# Pairing a minibinder with dynein axonemal light chain 4

An exposed β-sheet poses a double chemical problem: its edges need hydrogen-bond partners, while its nonpolar face needs side chains shaped to cover it. Dynein axonemal light chain 4 from Hexamitidae presents such a site, flanked by a helix, to an 83-residue minibinder. Nothing here is measured; the structures and outcomes all come from computational prediction.

Target sequence: MSDDEDDYLKSMNYPLVIDCDMPEEERVDALEFCVTACEKFPTDPSQCAKVIKDQLDKKFGQSFHVCVGTAYGFAVDNELHHKLHMAYGLLGVLAFKG

Starting binder: GEVTVTKDGDQSLIHIPQKGTGNEFYLPTPADYDIEVSEEDGDTVITIWKTYEDGRTDILIVRDSKNENGERVFKFSWVTEHN

Folding the sequences together gives this model.
Amino acid sequence: MSDDEDDYLKSMNYPLVIDCDMPEEERVDALEFCVTACEKFPTDPSQCAKVIKDQLDKKFGQSFHVCVGTAYGFAVDNELHHKLHMAYGLLGVLAFKG
Amino acid sequence: GEVTVTKDGDQSLIHIPQKGTGNEFYLPTPADYDIEVSEEDGDTVITIWKTYEDGRTDILIVRDSKNENGERVFKFSWVTEHN
Repeated sequence: MSDDEDDYLKSMNYPLVIDCDMPEEERVDALEFCVTACEKFPTDPSQCAKVIKDQLDKKFGQSFHVCVGTAYGFAVDNELHHKLHMAYGLLGVLAFKG
Repeated sequence: GEVTVTKDGDQSLIHIPQKGTGNEFYLPTPADYDIEVSEEDGDTVITIWKTYEDGRTDILIVRDSKNENGERVFKFSWVTEHN
């Protein structure tokens, strides 16, 4: 019985891509990295951010910056490169490369 | 609360805490980046930069601001400078 509630909550989690300007080959992997991390650490945004950053940096090189929190109202007023902005459950994720 | 920068292994972790009804977030940064927290026009500004051996400096600026409706907005900008 206790496991049913956890399974239900997981089935309600899904990615909502708000904005993405990554090349297609980066976009697919980046989205997978973000979703996997959010599923593993749904209530630990700091660990989520660290894991996503490590995976992006390992796969694509250069310094990715990854912000994870419960923020709404993120605004990107200036140009960022290789950007993925998404929501997953209660988490918001902004990843980009400088 | 205040913006904190804490060491976590070979990374620094920047935490922008919840403020009123605004949300918080975390930003891990490699330890070889420099971080400065300052204030401009009442807004908290976090400047994160790394200078490379060829003299190039990459600068990420995160501004904790508000929109026209008073809602918290984090503004991100990227600048590259050469010296």

Binder strand 3 pairs with target Val68 and Thr70, binder strand 7 pairs with target Ala75, and binder strands 1 and 2 meet the helix. Each candidate is built on, and compared with, the best design so far, called the baseline.

## The pairing strands and their neighbours

Q: Binder Phe74, on strand 7, rests against the target's own Phe74 and shares a backbone hydrogen bond with target Ala75. For predicted binding, is F74H an upgrade or a downgrade?

A: A large upgrade, and it becomes the baseline. His74 pairs with the backbones of target Gly73 and Ala75, although the ring contact goes. Binder strand 3 gains hydrogen bonds to target Thr70 and contact with target Gly69, while losing touch with target His65. The benefit may come from better seating of both strands.

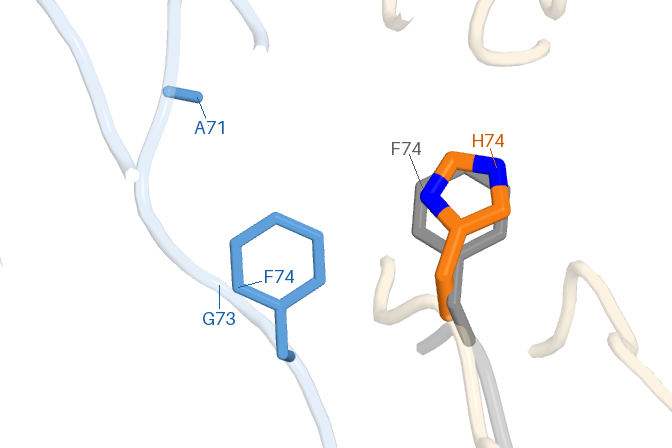
F74H near target Ala71, Gly73 and Phe74, with the old side chain gray, the new one orange and target residues blue. Dashes in these pictures mark polar contacts in a single prediction; the discussion ignores those that don't recur across predictions.

Q: Binder Lys75 touches target Ala75, and binder Phe76 nestles among target Cys67, Phe74, Leu94 and Phe96. Does K75H/F76V favour binding or disfavour it?

A: The prediction disfavours it, so the baseline stands. His75 still touches target Ala75. Val76 keeps the backbone pairing but trades target Cys67 for Leu80. Valine probably fills this hydrophobic patch less fully, though either mutation could be responsible.

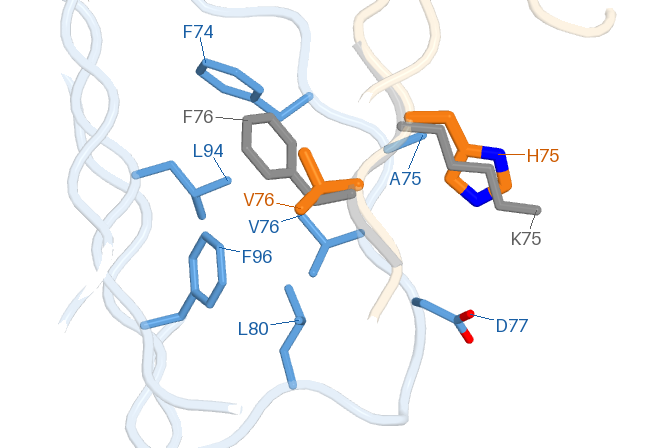
K75H/F76V beside target Phe74, Ala75, Leu80, Leu94 and Phe96.

Q: Binder Glu24, on strand 3, hydrogen-bonds to target Thr70 through its backbone. Is the E24Y candidate worse at binding than the baseline?

A: No, it is predicted to be equivalent, and it is not kept. Tyr24 preserves those bonds and lays its ring against target Thr70. The useful interaction here seems to belong to the main chain.

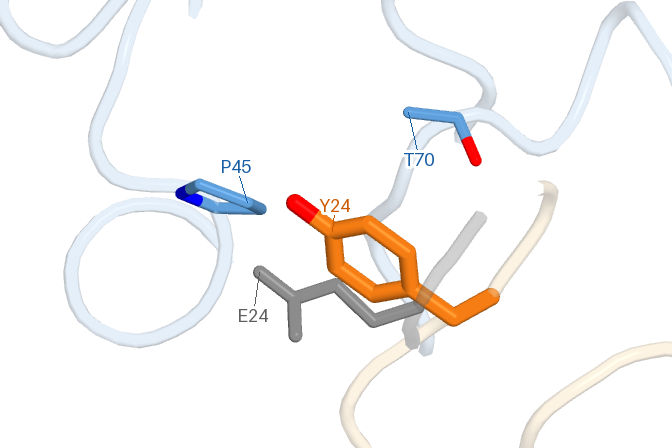
E24Y with target Pro45 and Thr70.

Q: Binder Gln11, on strand 2, only grazes target Lys50 and Lys53, while binder Leu27, on strand 3, contacts target Cys67. Put plainly, does Q11I/L27M help or harm binding?

A: Neither, really, in the model, and the baseline stays. Ile11 makes no lasting contact, and Met27 reaches target His65 as well as Cys67. Binder Leu13 picks up target Ser46, but binder Phe25 leaves target Gly69. These small shifts may cancel.

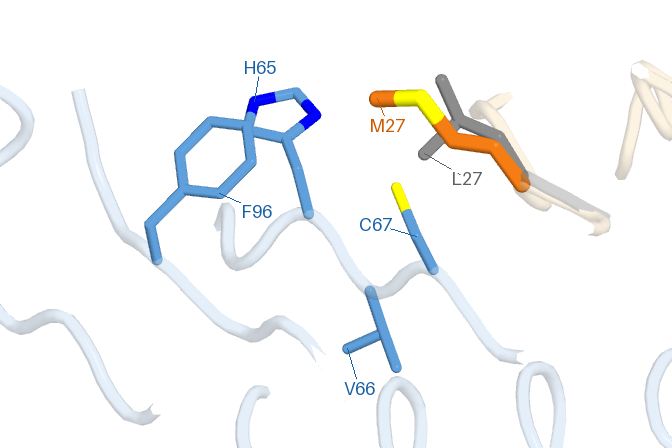
L27M near target His65, Val66, Cys67 and Phe96.

Q: Binder Glu24 still holds target Thr70 by its main chain. What is the likely effect of E24H?

A: No real change in expected binding, so glutamate remains. His24 makes the same backbone bonds. Like the tyrosine result, this suggests that the negative charge contributes little.

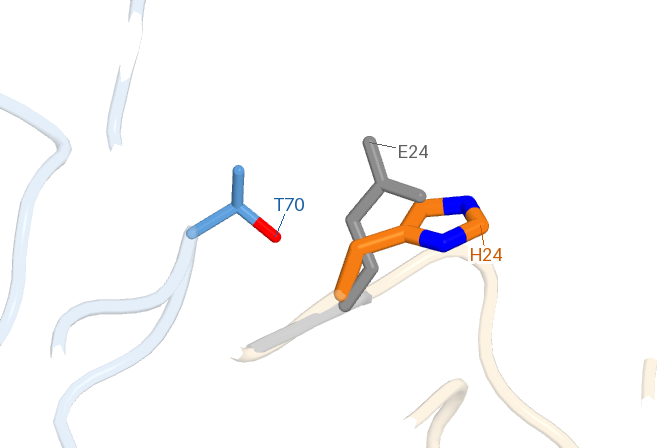
E24H beside target Thr70.

Q: Binder Tyr26 leans on target Pro45 and Ser46 and pairs with target Val68, while binder Phe76 covers the patch around target Cys67 and Phe74. What impact does Y26V/F76V have on binding strength?

A: Predicted strength decreases, and both mutations are dropped. Val26 keeps the tyrosine's partners, but Val76 loses target Cys67 and Phe74 while gaining Leu80. Binder Glu24 also loses its bonds to target Thr70. Both candidates carrying F76V fall behind, which points to the missing phenyl ring, although neither tests it alone.

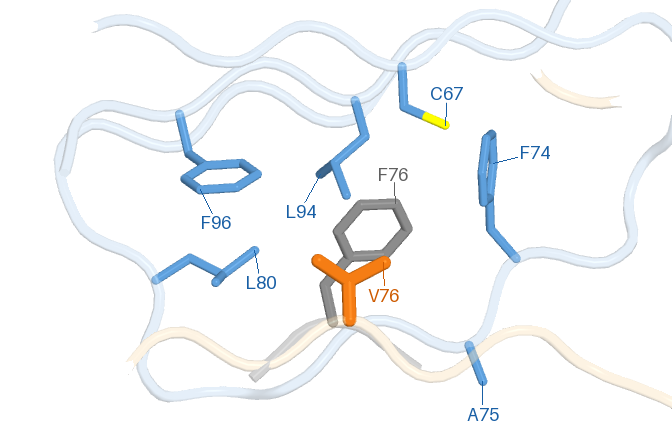
F76V among target Cys67, Phe74, Leu80, Leu94 and Phe96.

## Around target His65, Cys67 and Phe74

Q: Binder Tyr33 reaches from a loop to target His65, and binder His74 pairs with target Gly73 and Ala75. Is Y33W/H74L an upgrade or a downgrade for binding?

A: A predicted upgrade, and both mutations join the baseline. Trp33 stays on target His65, Leu74 only brushes target Cys67, Phe74, Ala75 and Val76, and binder Pro30 loses target Lys53. These contacts do not explain the gain, and the credit cannot be assigned to either mutation.

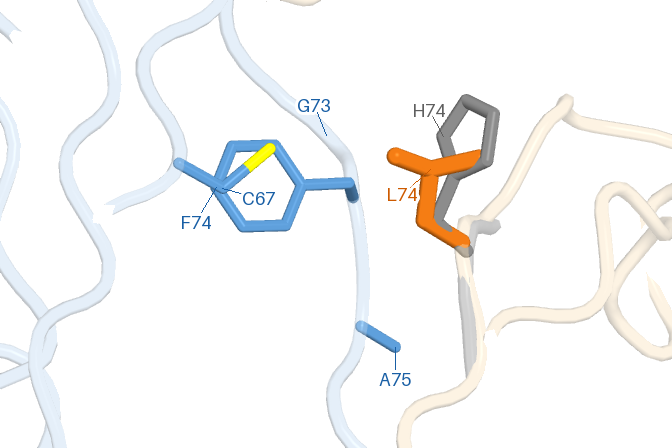
H74L near target Cys67, Gly73, Phe74 and Ala75.

Q: Binder Phe25 lies across target Cys67, Gly69 and Phe74, and its neighbour Tyr26 engages target Pro45, Ser46 and Val68. Does F25I/Y26Q favour binding or disfavour it?

A: It strongly disfavours modelled binding and is discarded. Ile25 touches target Tyr72 and Phe74, while Gln26 retains only target Ser46. Backbone pairing with target Val68 and Thr70 disappears, and new contacts from binder Gln18 to target Thr70 and Tyr72 do not compensate. One or both rings probably help hold strand 3 in place.

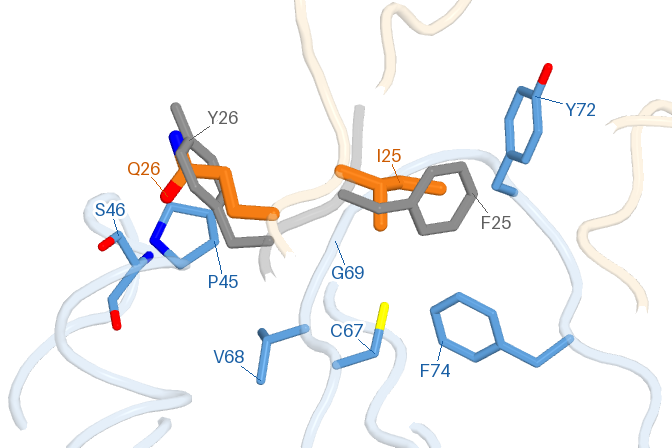
F25I/Y26Q with target Pro45, Ser46, Cys67, Val68, Tyr72 and Phe74.

Q: Binder Leu74 makes only light contact with target Cys67 and the stretch from target Phe74 to Val76. Is the L74V candidate worse at binding than the baseline?

A: Yes, it is predicted to be worse, so leucine stays. Val74 forms backbone bonds with target Ala75 and Asp77, and binder Pro30 regains target Lys53, so added contacts need not mean a better design. The shorter, β-branched side chain may seat the strand less favourably.

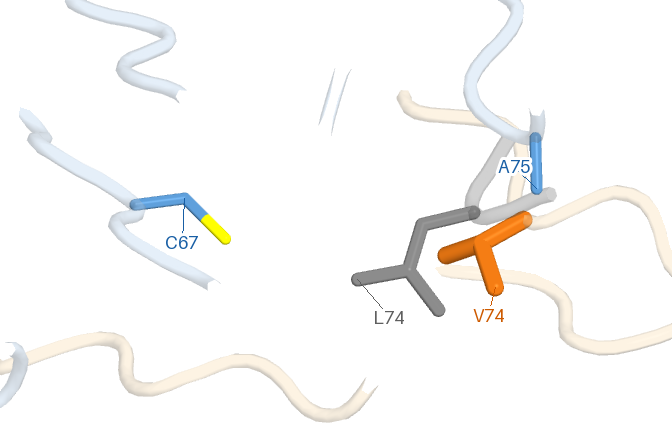
L74V beside target Cys67 and Ala75.

## The rim and beyond

Q: Binder Arg72, on strand 7, skims target Gly73 and Phe74. In plain terms, does R72W help or harm binding?

A: It helps predicted binding and is carried forward. Trp72 itself hardly meets target Gly73, but binder Val73, Lys75 and Trp78 gain contacts with target Gly73, Ala75 and Leu80, respectively. The effect looks indirect, perhaps because tryptophan settles the rest of its strand against the target.

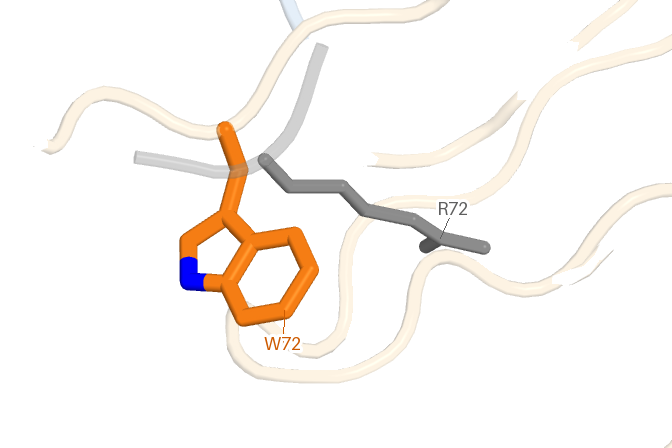
R72W, with no target residue near enough to be drawn.

Q: Binder Asp41 sits in a loop and has no consistent contact with the target. What is the likely effect of D41N?

A: Computed binding is essentially unchanged, and the mutation is left out. Asn41 is just as detached, so removing the charge here presumably matters little to the interface.

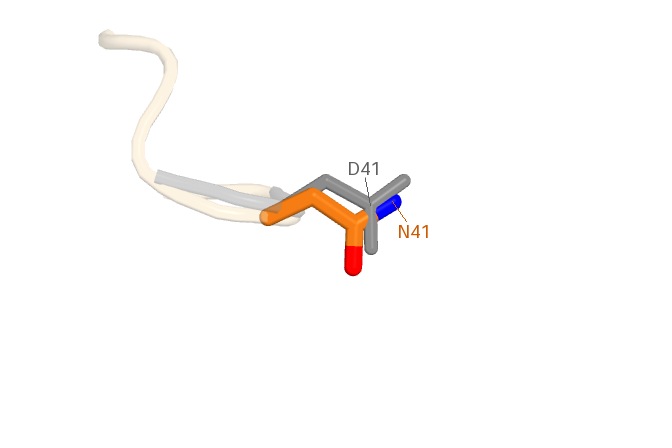
D41N, with no target residue within drawing range.

Q: Binder Ser77, on strand 7, is just within reach of target Asp77. What impact does S77K have on binding strength?

A: Predicted strength is about the same, so serine is retained. Lys77 rests against target Asp77, but no salt bridge appears. Opposite charges may gain little from being neighbours when water can solvate both.

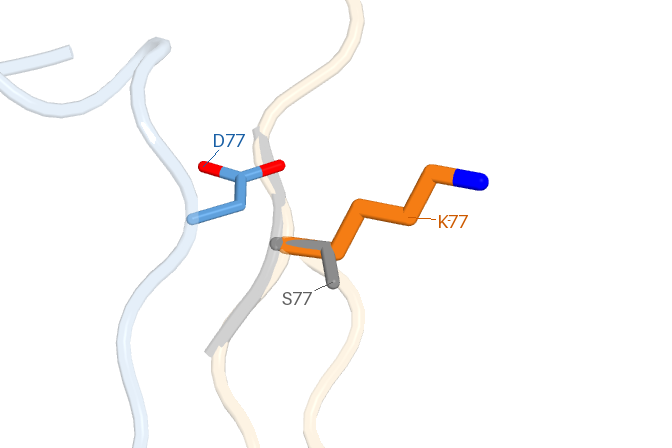
S77K next to target Asp77.

Q: Binder Leu13, on strand 2, leans on Lys50 of the target helix. Is L13D an upgrade or a downgrade for binding?

A: Neither; the model gives a sideways move, which is not adopted. Asp13 keeps the contact with target Lys50 and hydrogen-bonds to target Ser46. The cost of stripping water from a carboxylate may offset that bond.

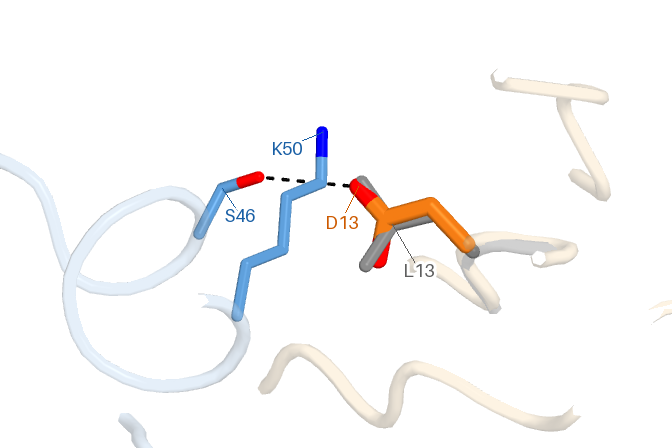
L13D with target Ser46 and Lys50.

## The face of the target sheet

Q: Binder Glu24 bonds to target Thr70. In the current baseline, binder Leu74 pairs with target Gly73 and Ala75 and presses on target Phe74. Does E24A/L74M favour binding or disfavour it?

A: It disfavours predicted binding, and the baseline holds. Both new residues keep the old contacts, which leaves the loss unexplained. Since position 24 tolerates tyrosine and histidine, the flexible methionine is a suspect, but alanine's weaker preference for β-strands could also matter.

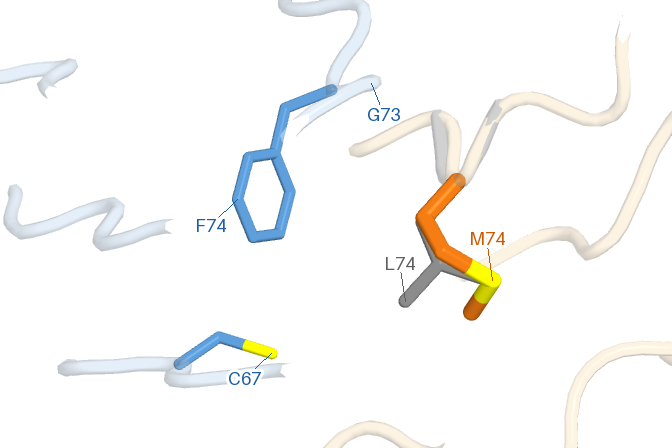
L74M near target Cys67, Gly73 and Phe74.

Q: Binder Phe25 now spans target Cys67, Gly69, Ala71 and Phe74. Is the F25Y candidate worse at binding than the baseline?

A: No, its expected binding is equivalent, and phenylalanine stays. Tyr25 covers the same residues, suggesting that the ring does the work and the hydroxyl is merely accommodated.

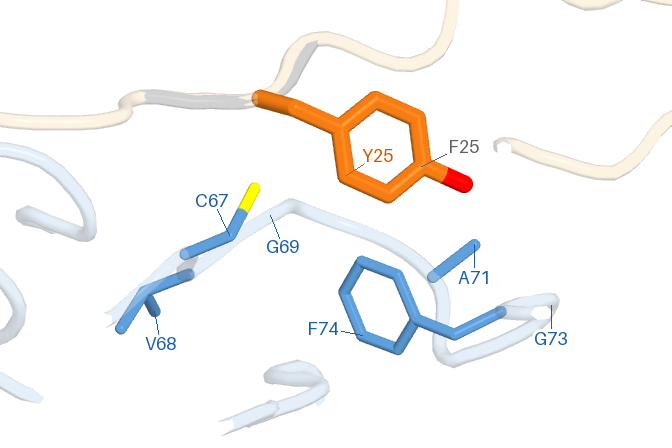
F25Y among target Cys67, Gly69, Ala71 and Phe74.

Q: Binder Leu60, on strand 6, touches target Phe96. Does L60M help or harm binding?

A: Neither, according to the prediction, so it is not taken up. Met60 reaches target His65 as well as Phe96. Either nonpolar side chain appears adequate here.

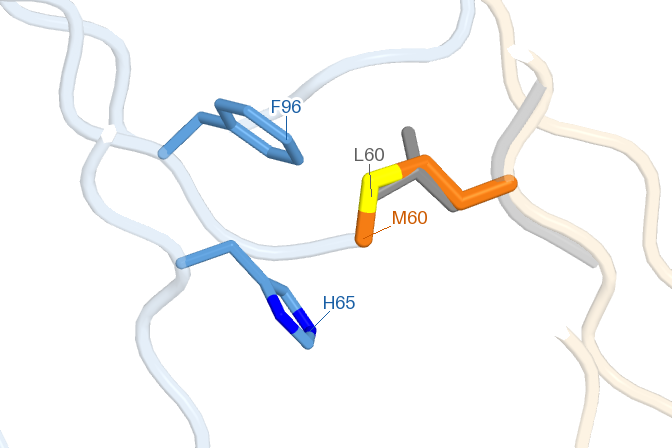
L60M beside target His65 and Phe96.

## The whole interface

The best design overall is Y33W/R72W/F74L relative to the start, with position 74 reaching leucine by way of histidine. Its predicted binding is far better than that of the starting binder, and its interface is modelled with confidence.

Final binder: GEVTVTKDGDQSLIHIPQKGTGNEFYLPTPADWDIEVSEEDGDTVITIWKTYEDGRTDILIVRDSKNENGEWVLKFSWVTEHN

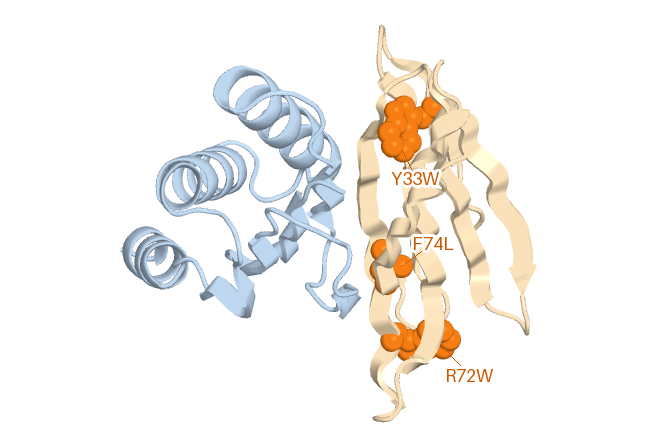
The final complex, with the target pale blue, the binder pale orange and side chains that differ from the start as orange spheres.

The predictions favour a binder that pairs its backbone along two stretches of this target. Binder positions 24 and 26 meet target Thr70 and Val68, while binder positions 74 and 76 meet target Gly73, Ala75 and Asp77.

On the binder, the favoured side chains are phenylalanine or tyrosine at 25, tyrosine at 26 against the helix, and phenylalanine at 76 over the hydrophobic patch, though the evidence for 26 and 76 comes from paired mutations. Leucine at 74 does well alongside tryptophan at 33, and tryptophan at 72 helps despite little direct contact. Binder Trp78, Pro28 and the salt bridge from binder Asp8 to target Lys50 also carry contacts, but no candidate varies them.

The predictions argue against valine at binder position 74, against E24A/L74M, and against the combinations that replace the rings at 25, 26 or 76 with smaller side chains. Binder positions 11, 13, 27, 41, 60 and 77 tolerate the mutations tried, as 24 tolerates tyrosine and histidine, but an extra contact at such sites brings no expected gain in binding.